# Designing a nanobody against Vibrio lactoylglutathione lyase

Target, lactoylglutathione lyase from Vibrio: MKNYFEHANISVVNPHNTIALILAALPSWHVRGQGNYVNERNETIEWYHVGDDTFYLAIDSQGAGHMPYWTERFTGLNHLGFAVDDLEATIERLKVAGFELDHYGAEHPHRKNAYFIDEHGIQVEFVEYLSPQISERNDYTM

Starting nanobody, numbered sequentially along the chain: QVQLQESGGGLVQAGGSLRLSCAASGSSIRNYFAGWYRQAPGKQREFVAISYQENSIYAGSVKGRFTISRDNAKNTVYLQMNSLEPEDTAVYYCNVFNAKSDYWGQGTQVTVSA

Every structure and binding outcome here is a computational prediction, not a measurement.

## 1. Q53R, I57Y and S101T

Q: In the binder's CDR2, Q53 grazes target L23 and A24, and I57 rests against target I19, V31 and Y48. S101 in CDR3 has no lasting contact. Would the Q53R/I57Y/S101T mutant bind less well than the starting sequence?

A: No, it is predicted to bind far better, and it becomes the parent sequence. The binder shifts, setting Y57 against target L23, H30 and V31 and letting framework Y37 hydrogen-bond to target H16. R53 only brushes target V96, and T101 has no steady partner. The new seating may explain the gain, but no substitution can be credited alone.

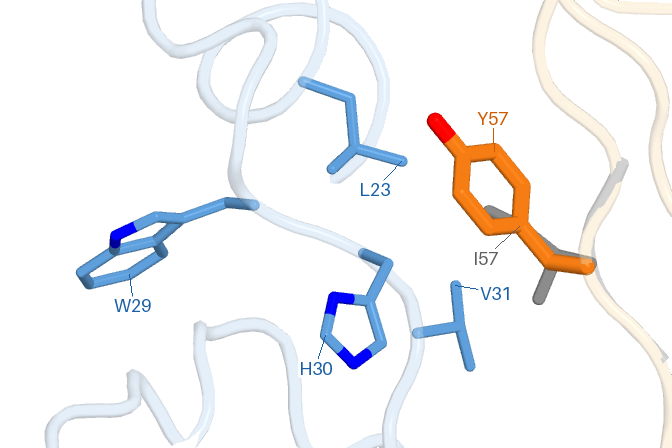
I57Y near target L23, H30 and V31, with the poses overlaid, the old side chain gray, the new one orange and target residues blue. Only one of the repeated predictions is pictured each time, with dashes for its possible hydrogen bonds; the text goes by what most predictions agree on, which may be fewer bonds.

## 2. N31L and F33V

Q: In CDR1, N31 contacts target V96, and F33 contacts target A20 and L23. Is N31L/F33V a gain-of-affinity pair?

A: No, predicted affinity is about unchanged, and the parent sequence stays. L31 and V33 only skim target V96 and L23, respectively. Rearranged CDR2 contacts, including binder Y52 against target L23, may offset the loss of the ring.

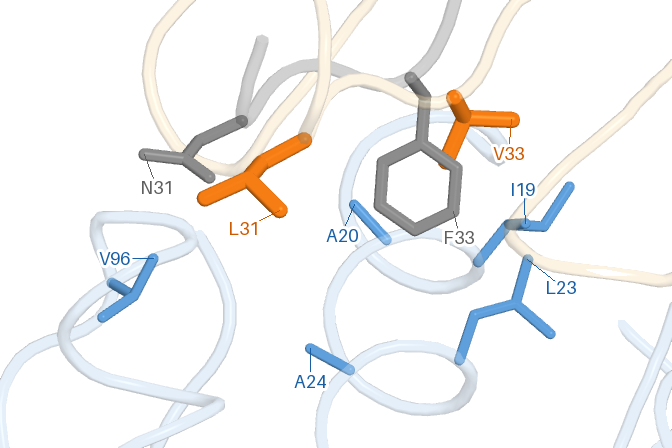
F33V and N31L beside target A20, L23 and V96.

## 3. A34V and Y58T

Q: Neither A34 in CDR1 nor Y58 in CDR2 steadily touches the target. What happens to affinity when A34V and Y58T are introduced?

A: Predicted affinity rises, and this mutant becomes the parent sequence. Neither new residue makes a steady contact, so the effect is probably indirect. Binder F33, I50 and Y52 gain nonpolar contacts with target I19, V31 and L23, respectively, while binder Y57 leaves target L23 and H30.

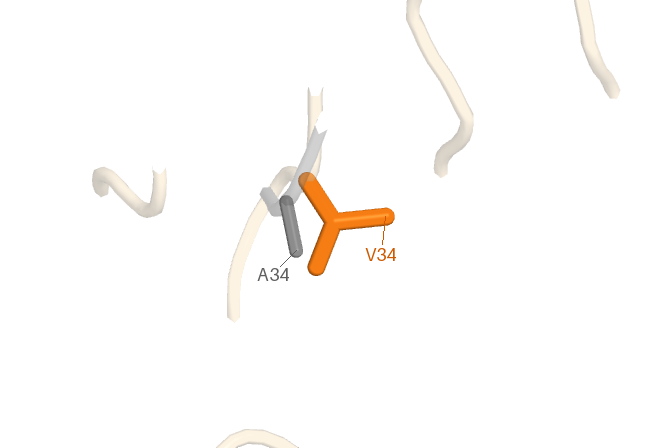
A34V, with no target residue close enough to draw.

## 4. F33V, Y52L and R53F

Q: Binder F33 covers target I19, A20 and L23, and Y52 meets target L23 and A24. Binder R53 hydrogen-bonds to the backbone of target A24 and lies against the like-charged target R93. Is F33V/Y52L/R53F worth synthesizing for tighter binding?

A: No, it is predicted to bind worse and is set aside. L52 keeps the tyrosine's partners, but V33 reaches only target A20, and F53 loses the hydrogen bond. Thinner coverage of this helix may outweigh any relief from charge repulsion.

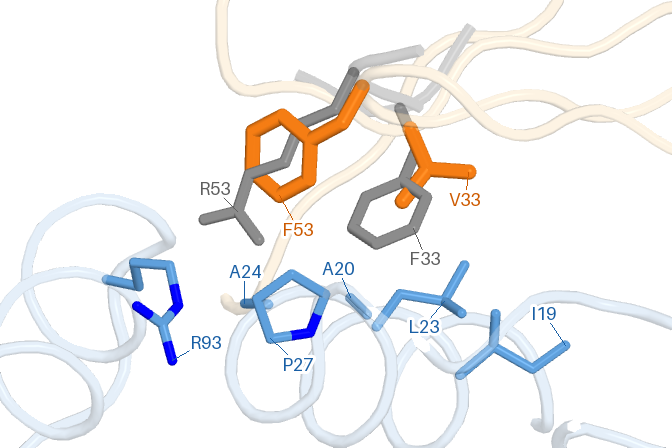
R53F and F33V among target I19, A20, L23, A24 and R93.

## 5. N31Y, F33H and N55L

Q: Binder N31 touches target V96, F33 spans target I19, A20 and L23, and N55 in CDR2 meets target H30. Would N31Y/F33H/N55L bind less well than the parent sequence?

A: Yes, far less well in the prediction. Y31 and L55 keep the same partners, but H33 misses target I19. In CDR3, N98 leaves target A97 and K100 loses its salt bridge to target E100. Polar histidine may suit the nonpolar patch poorly, though its effect is not isolated.

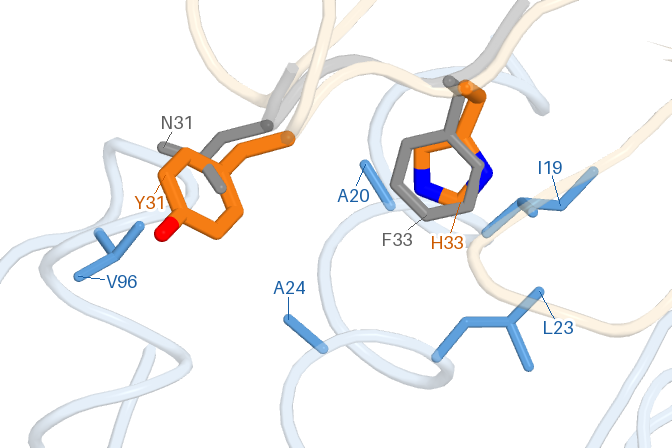
F33H and N31Y with target I19, A20, L23 and V96.

## 6. Y52W and Y57E

Q: Binder Y52 sits against target L23 and A24. Binder Y57 lies along target V31 through Q34, hydrogen-bonding to the backbone of Q34. Is Y52W/Y57E a gain-of-affinity pair?

A: Yes, computed affinity improves, making this the parent sequence. W52 reaches from target A24 to R93, V96 and A97, while E57 lies against target H30. Framework Q44 and F47 gain contacts with target N36 and V31, respectively, although some other contacts lapse. The larger indole ring plausibly helps by bridging two helices, but either substitution could contribute.

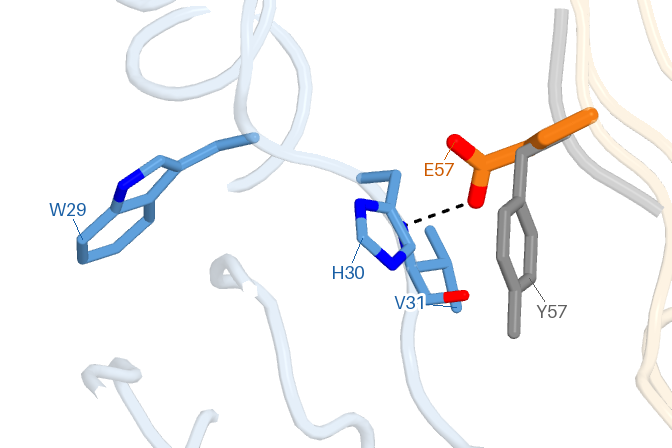
Y57E beside target W29, H30 and V31, with the poses overlaid.

## 7. N31L and F97T

Q: Binder N31 contacts target V96, and F97 in CDR3 leans on target H16 and A20. What happens to affinity with N31L and F97T?

A: Predicted affinity falls sharply, and the parent sequence is kept. The mutant cannot be placed reliably, so its contacts are unknown. Because N31L is tolerated in mutant 2, suspicion falls on the small, polar threonine, which probably cannot cover the helix as the ring does.

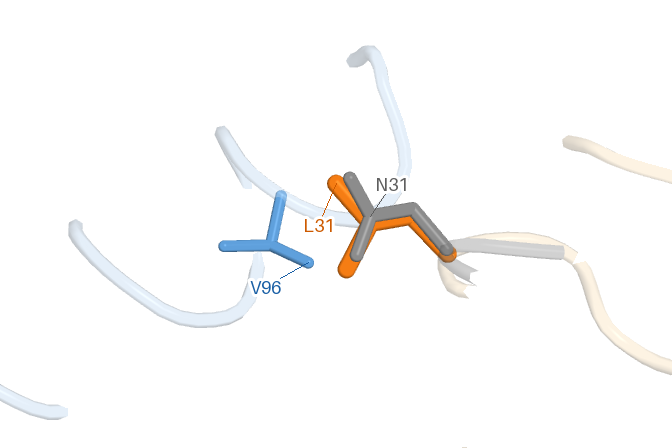
N31L near target V96, overlaid on the parent pose.

## 8. R53Q and E57L

Q: Binder R53 now forms a salt bridge with target E92, and binder E57 touches target H30. Is R53Q/E57L worth making for tighter binding?

A: No, it is expected to bind far worse. L57 still meets target H30, but neutral Q53 loses the salt bridge and merely grazes target V96. Binder W52 also parts from target R93. The charge pair may hold CDR2 against this helix, although E57L could share the blame.

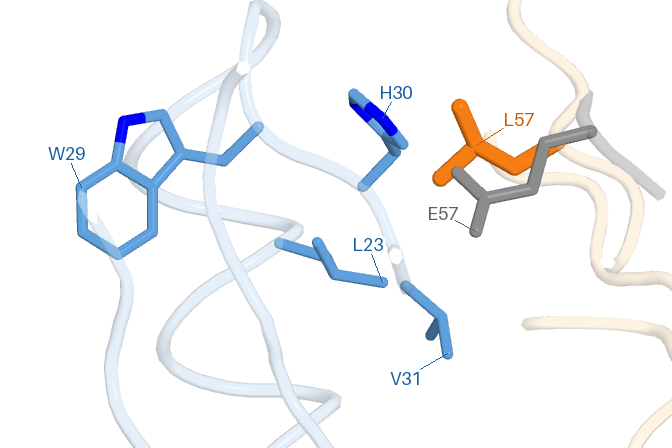
E57L beside target L23, H30 and V31.

## 9. F33Y and N95K

Q: Binder F33 nestles against target A20, L23 and A24, while N95 in CDR3 just reaches target H16. Would F33Y/N95K bind less well than the parent sequence?

A: Yes, predicted binding is far weaker. No dependable arrangement emerges, so contacts cannot explain the result. An added hydroxyl on a nonpolar patch and a long, charged lysine near target H16 could each be costly to bury.

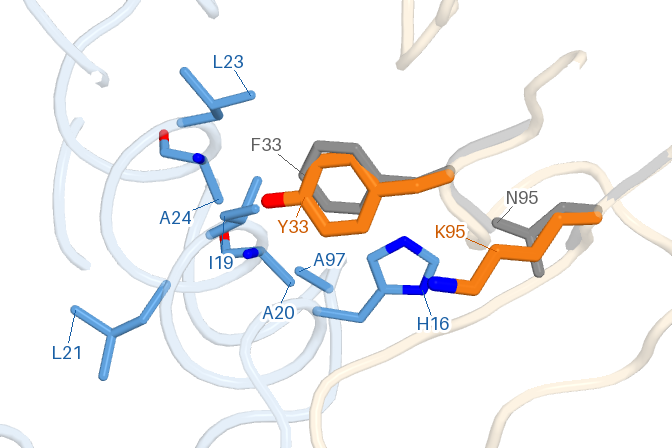
F33Y and N95K overlaid on the parent pose, near target H16, A20, L23 and A24.

## 10. N55I and E57L

Q: Binder N55 brushes target P27, and binder E57 contacts target H30. Do N55I and E57L improve affinity?

A: No, they greatly reduce predicted affinity, and the binder's position becomes uncertain. Both replace polar groups with hydrocarbon, which this part of CDR2 may tolerate poorly. E57L is shared with mutant 8, but neither mutant tests it alone.

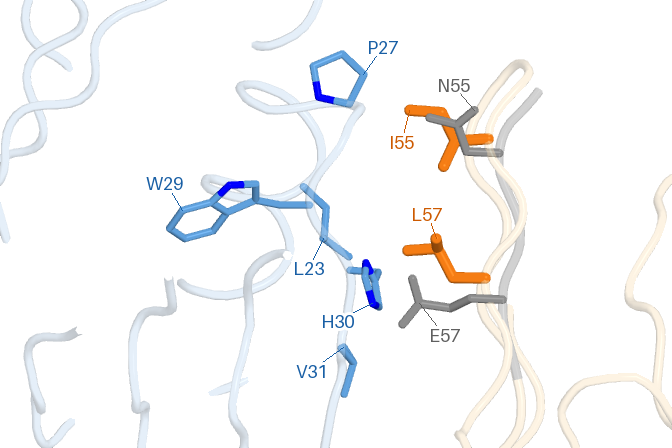
E57L and N55I near target P27, H30 and V31.

## 11. I50N, E57D and F97L

Q: I50 in CDR2 lightly touches target L23. Binder E57 meets target H30, and binder F97 meets target H16 and A20. What happens to affinity with I50N, E57D and F97L?

A: Computed affinity drops steeply, with no trustworthy placement to inspect. D57 keeps the charge and L97 stays nonpolar, so reach and shape may matter at those positions. The added polarity at binder position 50 is another possible cause.

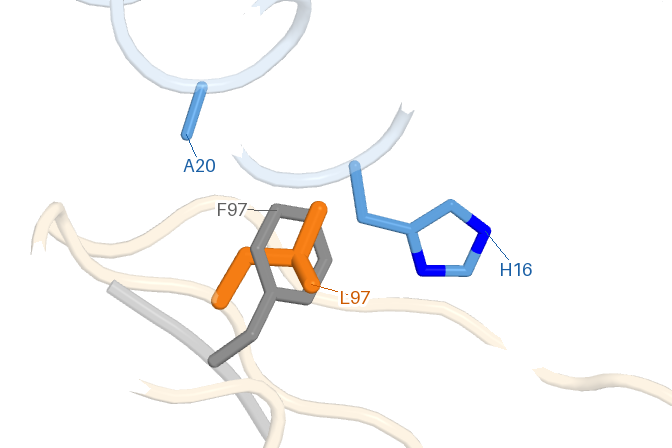
F97L beside target H16 and A20.

## 12. F33W, R53N and F97I

Q: Binder F33 contacts target A20, L23 and A24, R53 pairs with target E92, and F97 contacts target H16 and A20. Is F33W/R53N/F97I worth synthesizing?

A: No, it is predicted to bind far worse, and its contacts cannot be assigned. Tryptophan may crowd the helix, asparagine cannot form the salt bridge, and isoleucine lacks a flat aromatic face. Any of these could contribute.

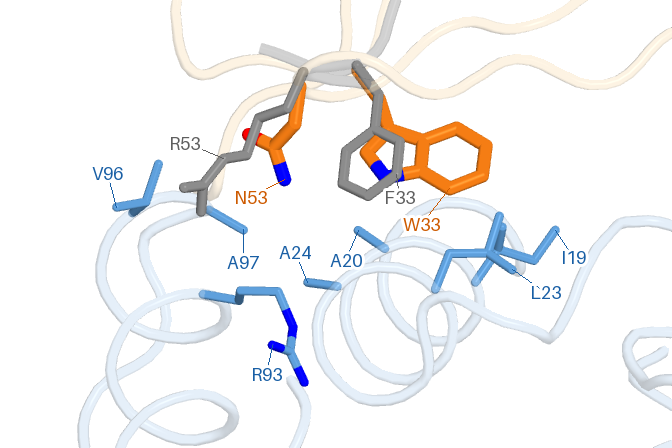
F33W and R53N overlaid on the parent pose, near target A20, L23, A24 and R93.

## 13. E57V, A99I and D102L

Q: Binder E57 touches target H30. In CDR3, A99 lies against target G98 and F99 while its backbone hydrogen-bonds to target N17 and A97, and D102 hydrogen-bonds to target H16. Would E57V/A99I/D102L bind less well than the parent sequence?

A: Yes, modelled binding is far poorer, with no reliable bound position. Leucine cannot replace aspartate's hydrogen bond, and branched isoleucine may obstruct the close backbone approach that alanine allows. Losing the glutamate could add to the cost.

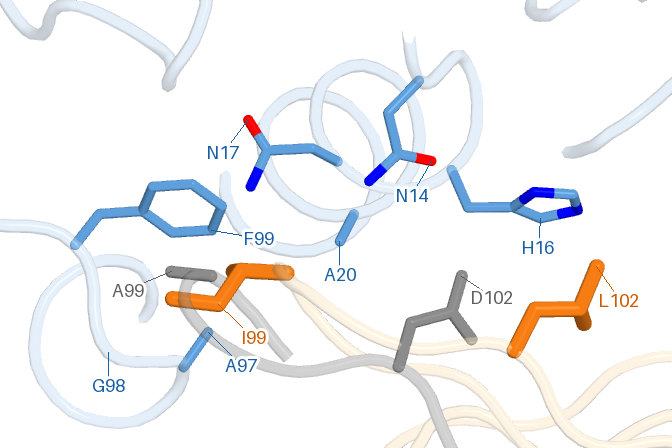
A99I and D102L among target H16, N17, A97, G98 and F99.

## 14. N55Y and N95L

Q: Binder N55 and N95 make only glancing contact with target P27 and H16, respectively. Is N55Y/N95L a gain-of-affinity pair?

A: No, predicted affinity is about the same, so the parent sequence stays. Y55 meets target L23 and H30 and hydrogen-bonds to the backbone of target V31, while L95 settles against target H16. However, binder F33, Q44 and F47 lose target A24, N36 and V31, respectively. The gains and losses appear to cancel.

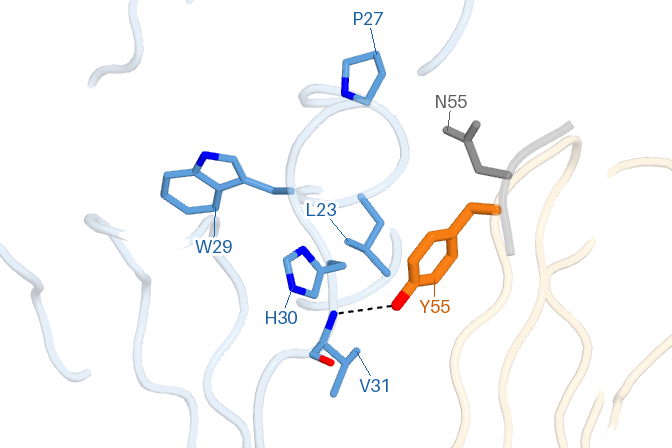
N55Y beside target L23, P27, H30 and V31.

## 15. N31L and K100R

Q: Binder N31 rests on target V96, and K100 in CDR3 now only skims target G98 and E100. What happens to affinity with N31L and K100R?

A: Predicted affinity falls. L31 still touches target V96, and R100 adds a salt bridge to target E100 and a hydrogen bond to the backbone of target G98. These contacts do not explain the decline, though new polar bonds do not always repay the cost of shedding water.

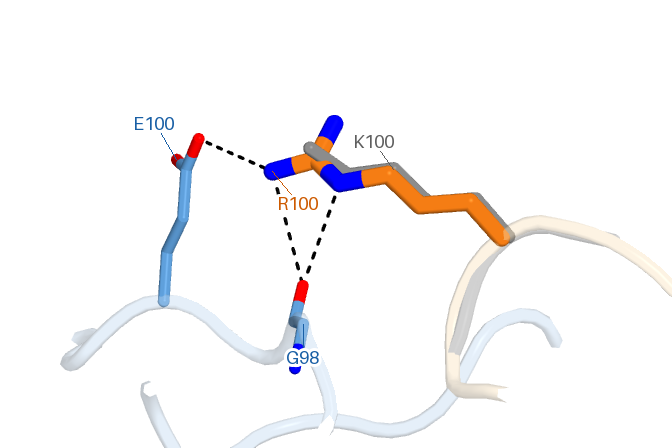
K100R with target G98 and E100.

## 16. N31W and K100R

Q: Again, binder N31 contacts target V96, and binder K100 grazes target G98 and E100. Is N31W/K100R worth making for tighter binding?

A: No, it is expected to bind far worse. W31 touches target V96, and R100 pairs with target E100 but lacks the bond to target G98. Only position 31 differs from mutant 15, so tryptophan seems less suitable there than leucine, perhaps because of its bulk.

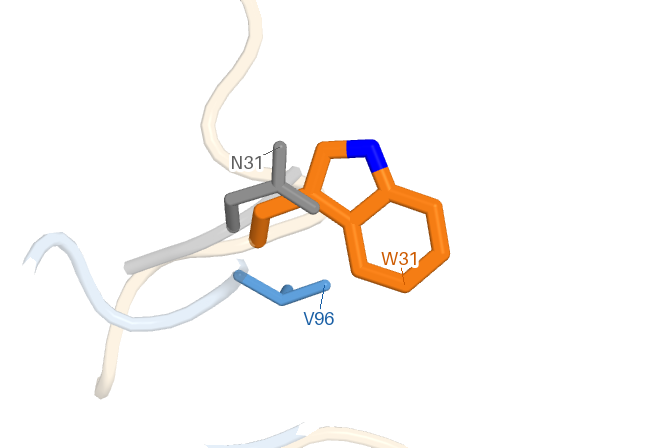
N31W beside target V96.

## 17. F33D and D102Y

Q: Binder F33 covers target A20, L23 and A24, and binder D102 hydrogen-bonds to target H16. Would F33D/D102Y bind less well than the parent sequence?

A: Yes, far less well by prediction, and no convincing complex emerges. Aspartate would put a charge against a nonpolar surface, while the much larger tyrosine may disrupt the bond to target H16.

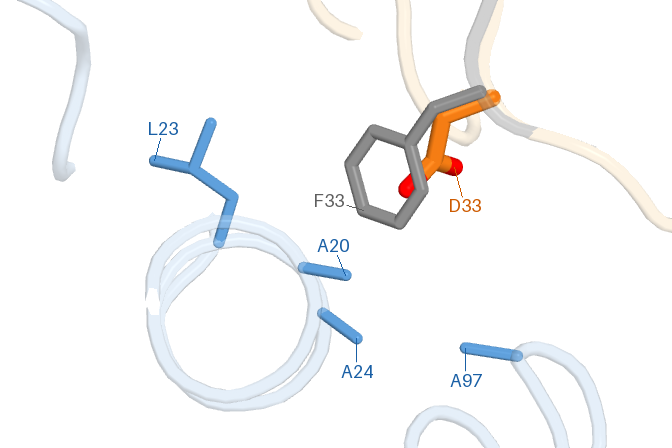
F33D overlaid on the parent pose, near target A20, L23, A24 and A97.

## 18. F33Y and F97W

Q: Binder F33 lies against target A20, L23 and A24, and binder F97 against target H16 and A20. Do F33Y and F97W improve affinity?

A: No, they reduce computed affinity greatly. Y33 hydrogen-bonds to the target backbone at A20 and A24, and W97 does so at H16. Yet W97 misses target A20, binder F47 loses target V31 and Q34, and binder W52 loses target R93. The larger side chains may push the binder out of its fit.

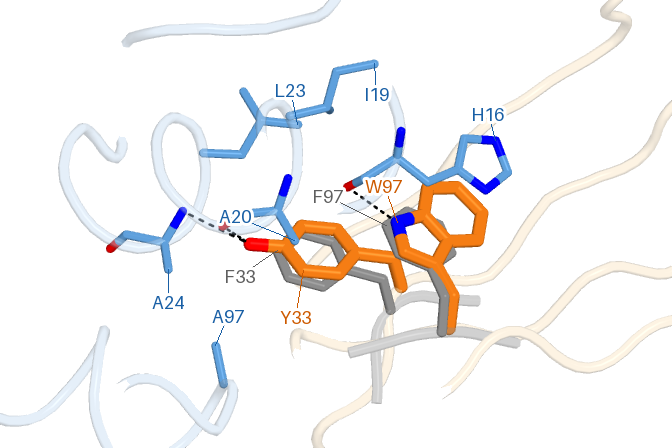
F33Y and F97W among target H16, A20, L23 and A24.

## What this target wants from a binder

The best design is mutant 6, which is predicted to bind far better than the starting nanobody. Relative to the start, it carries A34V, Y52W, Q53R, I57E, Y58T and S101T.

Final sequence: QVQLQESGGGLVQAGGSLRLSCAASGSSIRNYFVGWYRQAPGKQREFVAISWRENSETAGSVKGRFTISRDNAKNTVYLQMNSLEPEDTAVYYCNVFNAKTDYWGQGTQVTVSA

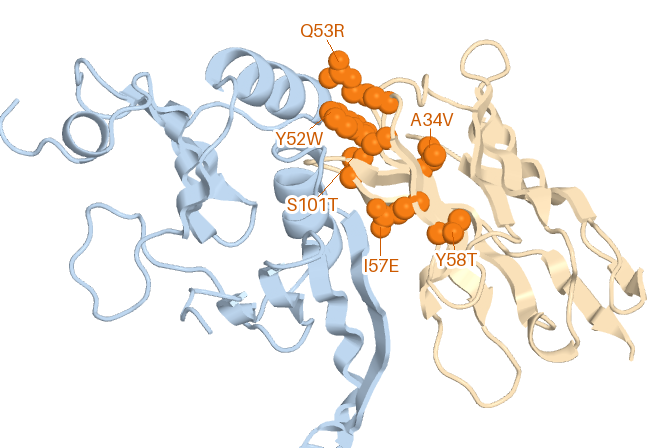
The final complex, with the target pale blue, the binder pale orange and side chains that differ from the start as orange spheres.

The predictions favor aromatic coverage of two target helices. Binder F33 and F97 cover the face running from target H16 to A24, and binder W52 bridges from there to target R93, V96 and A97. Phenylalanine is the best-supported choice at 33 and 97, although valine at 33 is tolerated in an earlier parent sequence.

Around that core, they favor matched polar partners: positive R53 for target E92, glutamate at 57 beside target H30, and hydrogen bonds from Y37 and D102 to target H16. A small residue at binder position 99 appears to suit the backbone bonds to target N17 and A97. The framework also contributes, with Q44, R45 and F47 along the target's strands and W104 against target H16.

The predictions argue against polar or larger side chains at binder position 33, replacing F97, bulky rings at 31, and removing the charges at 53, 57 or 102. These lessons are inferred from combined substitutions, so individual effects remain uncertain. Extra hydrogen bonds or salt bridges do not by themselves ensure better predicted binding, so weigh each new contact against what the rest of the interface loses.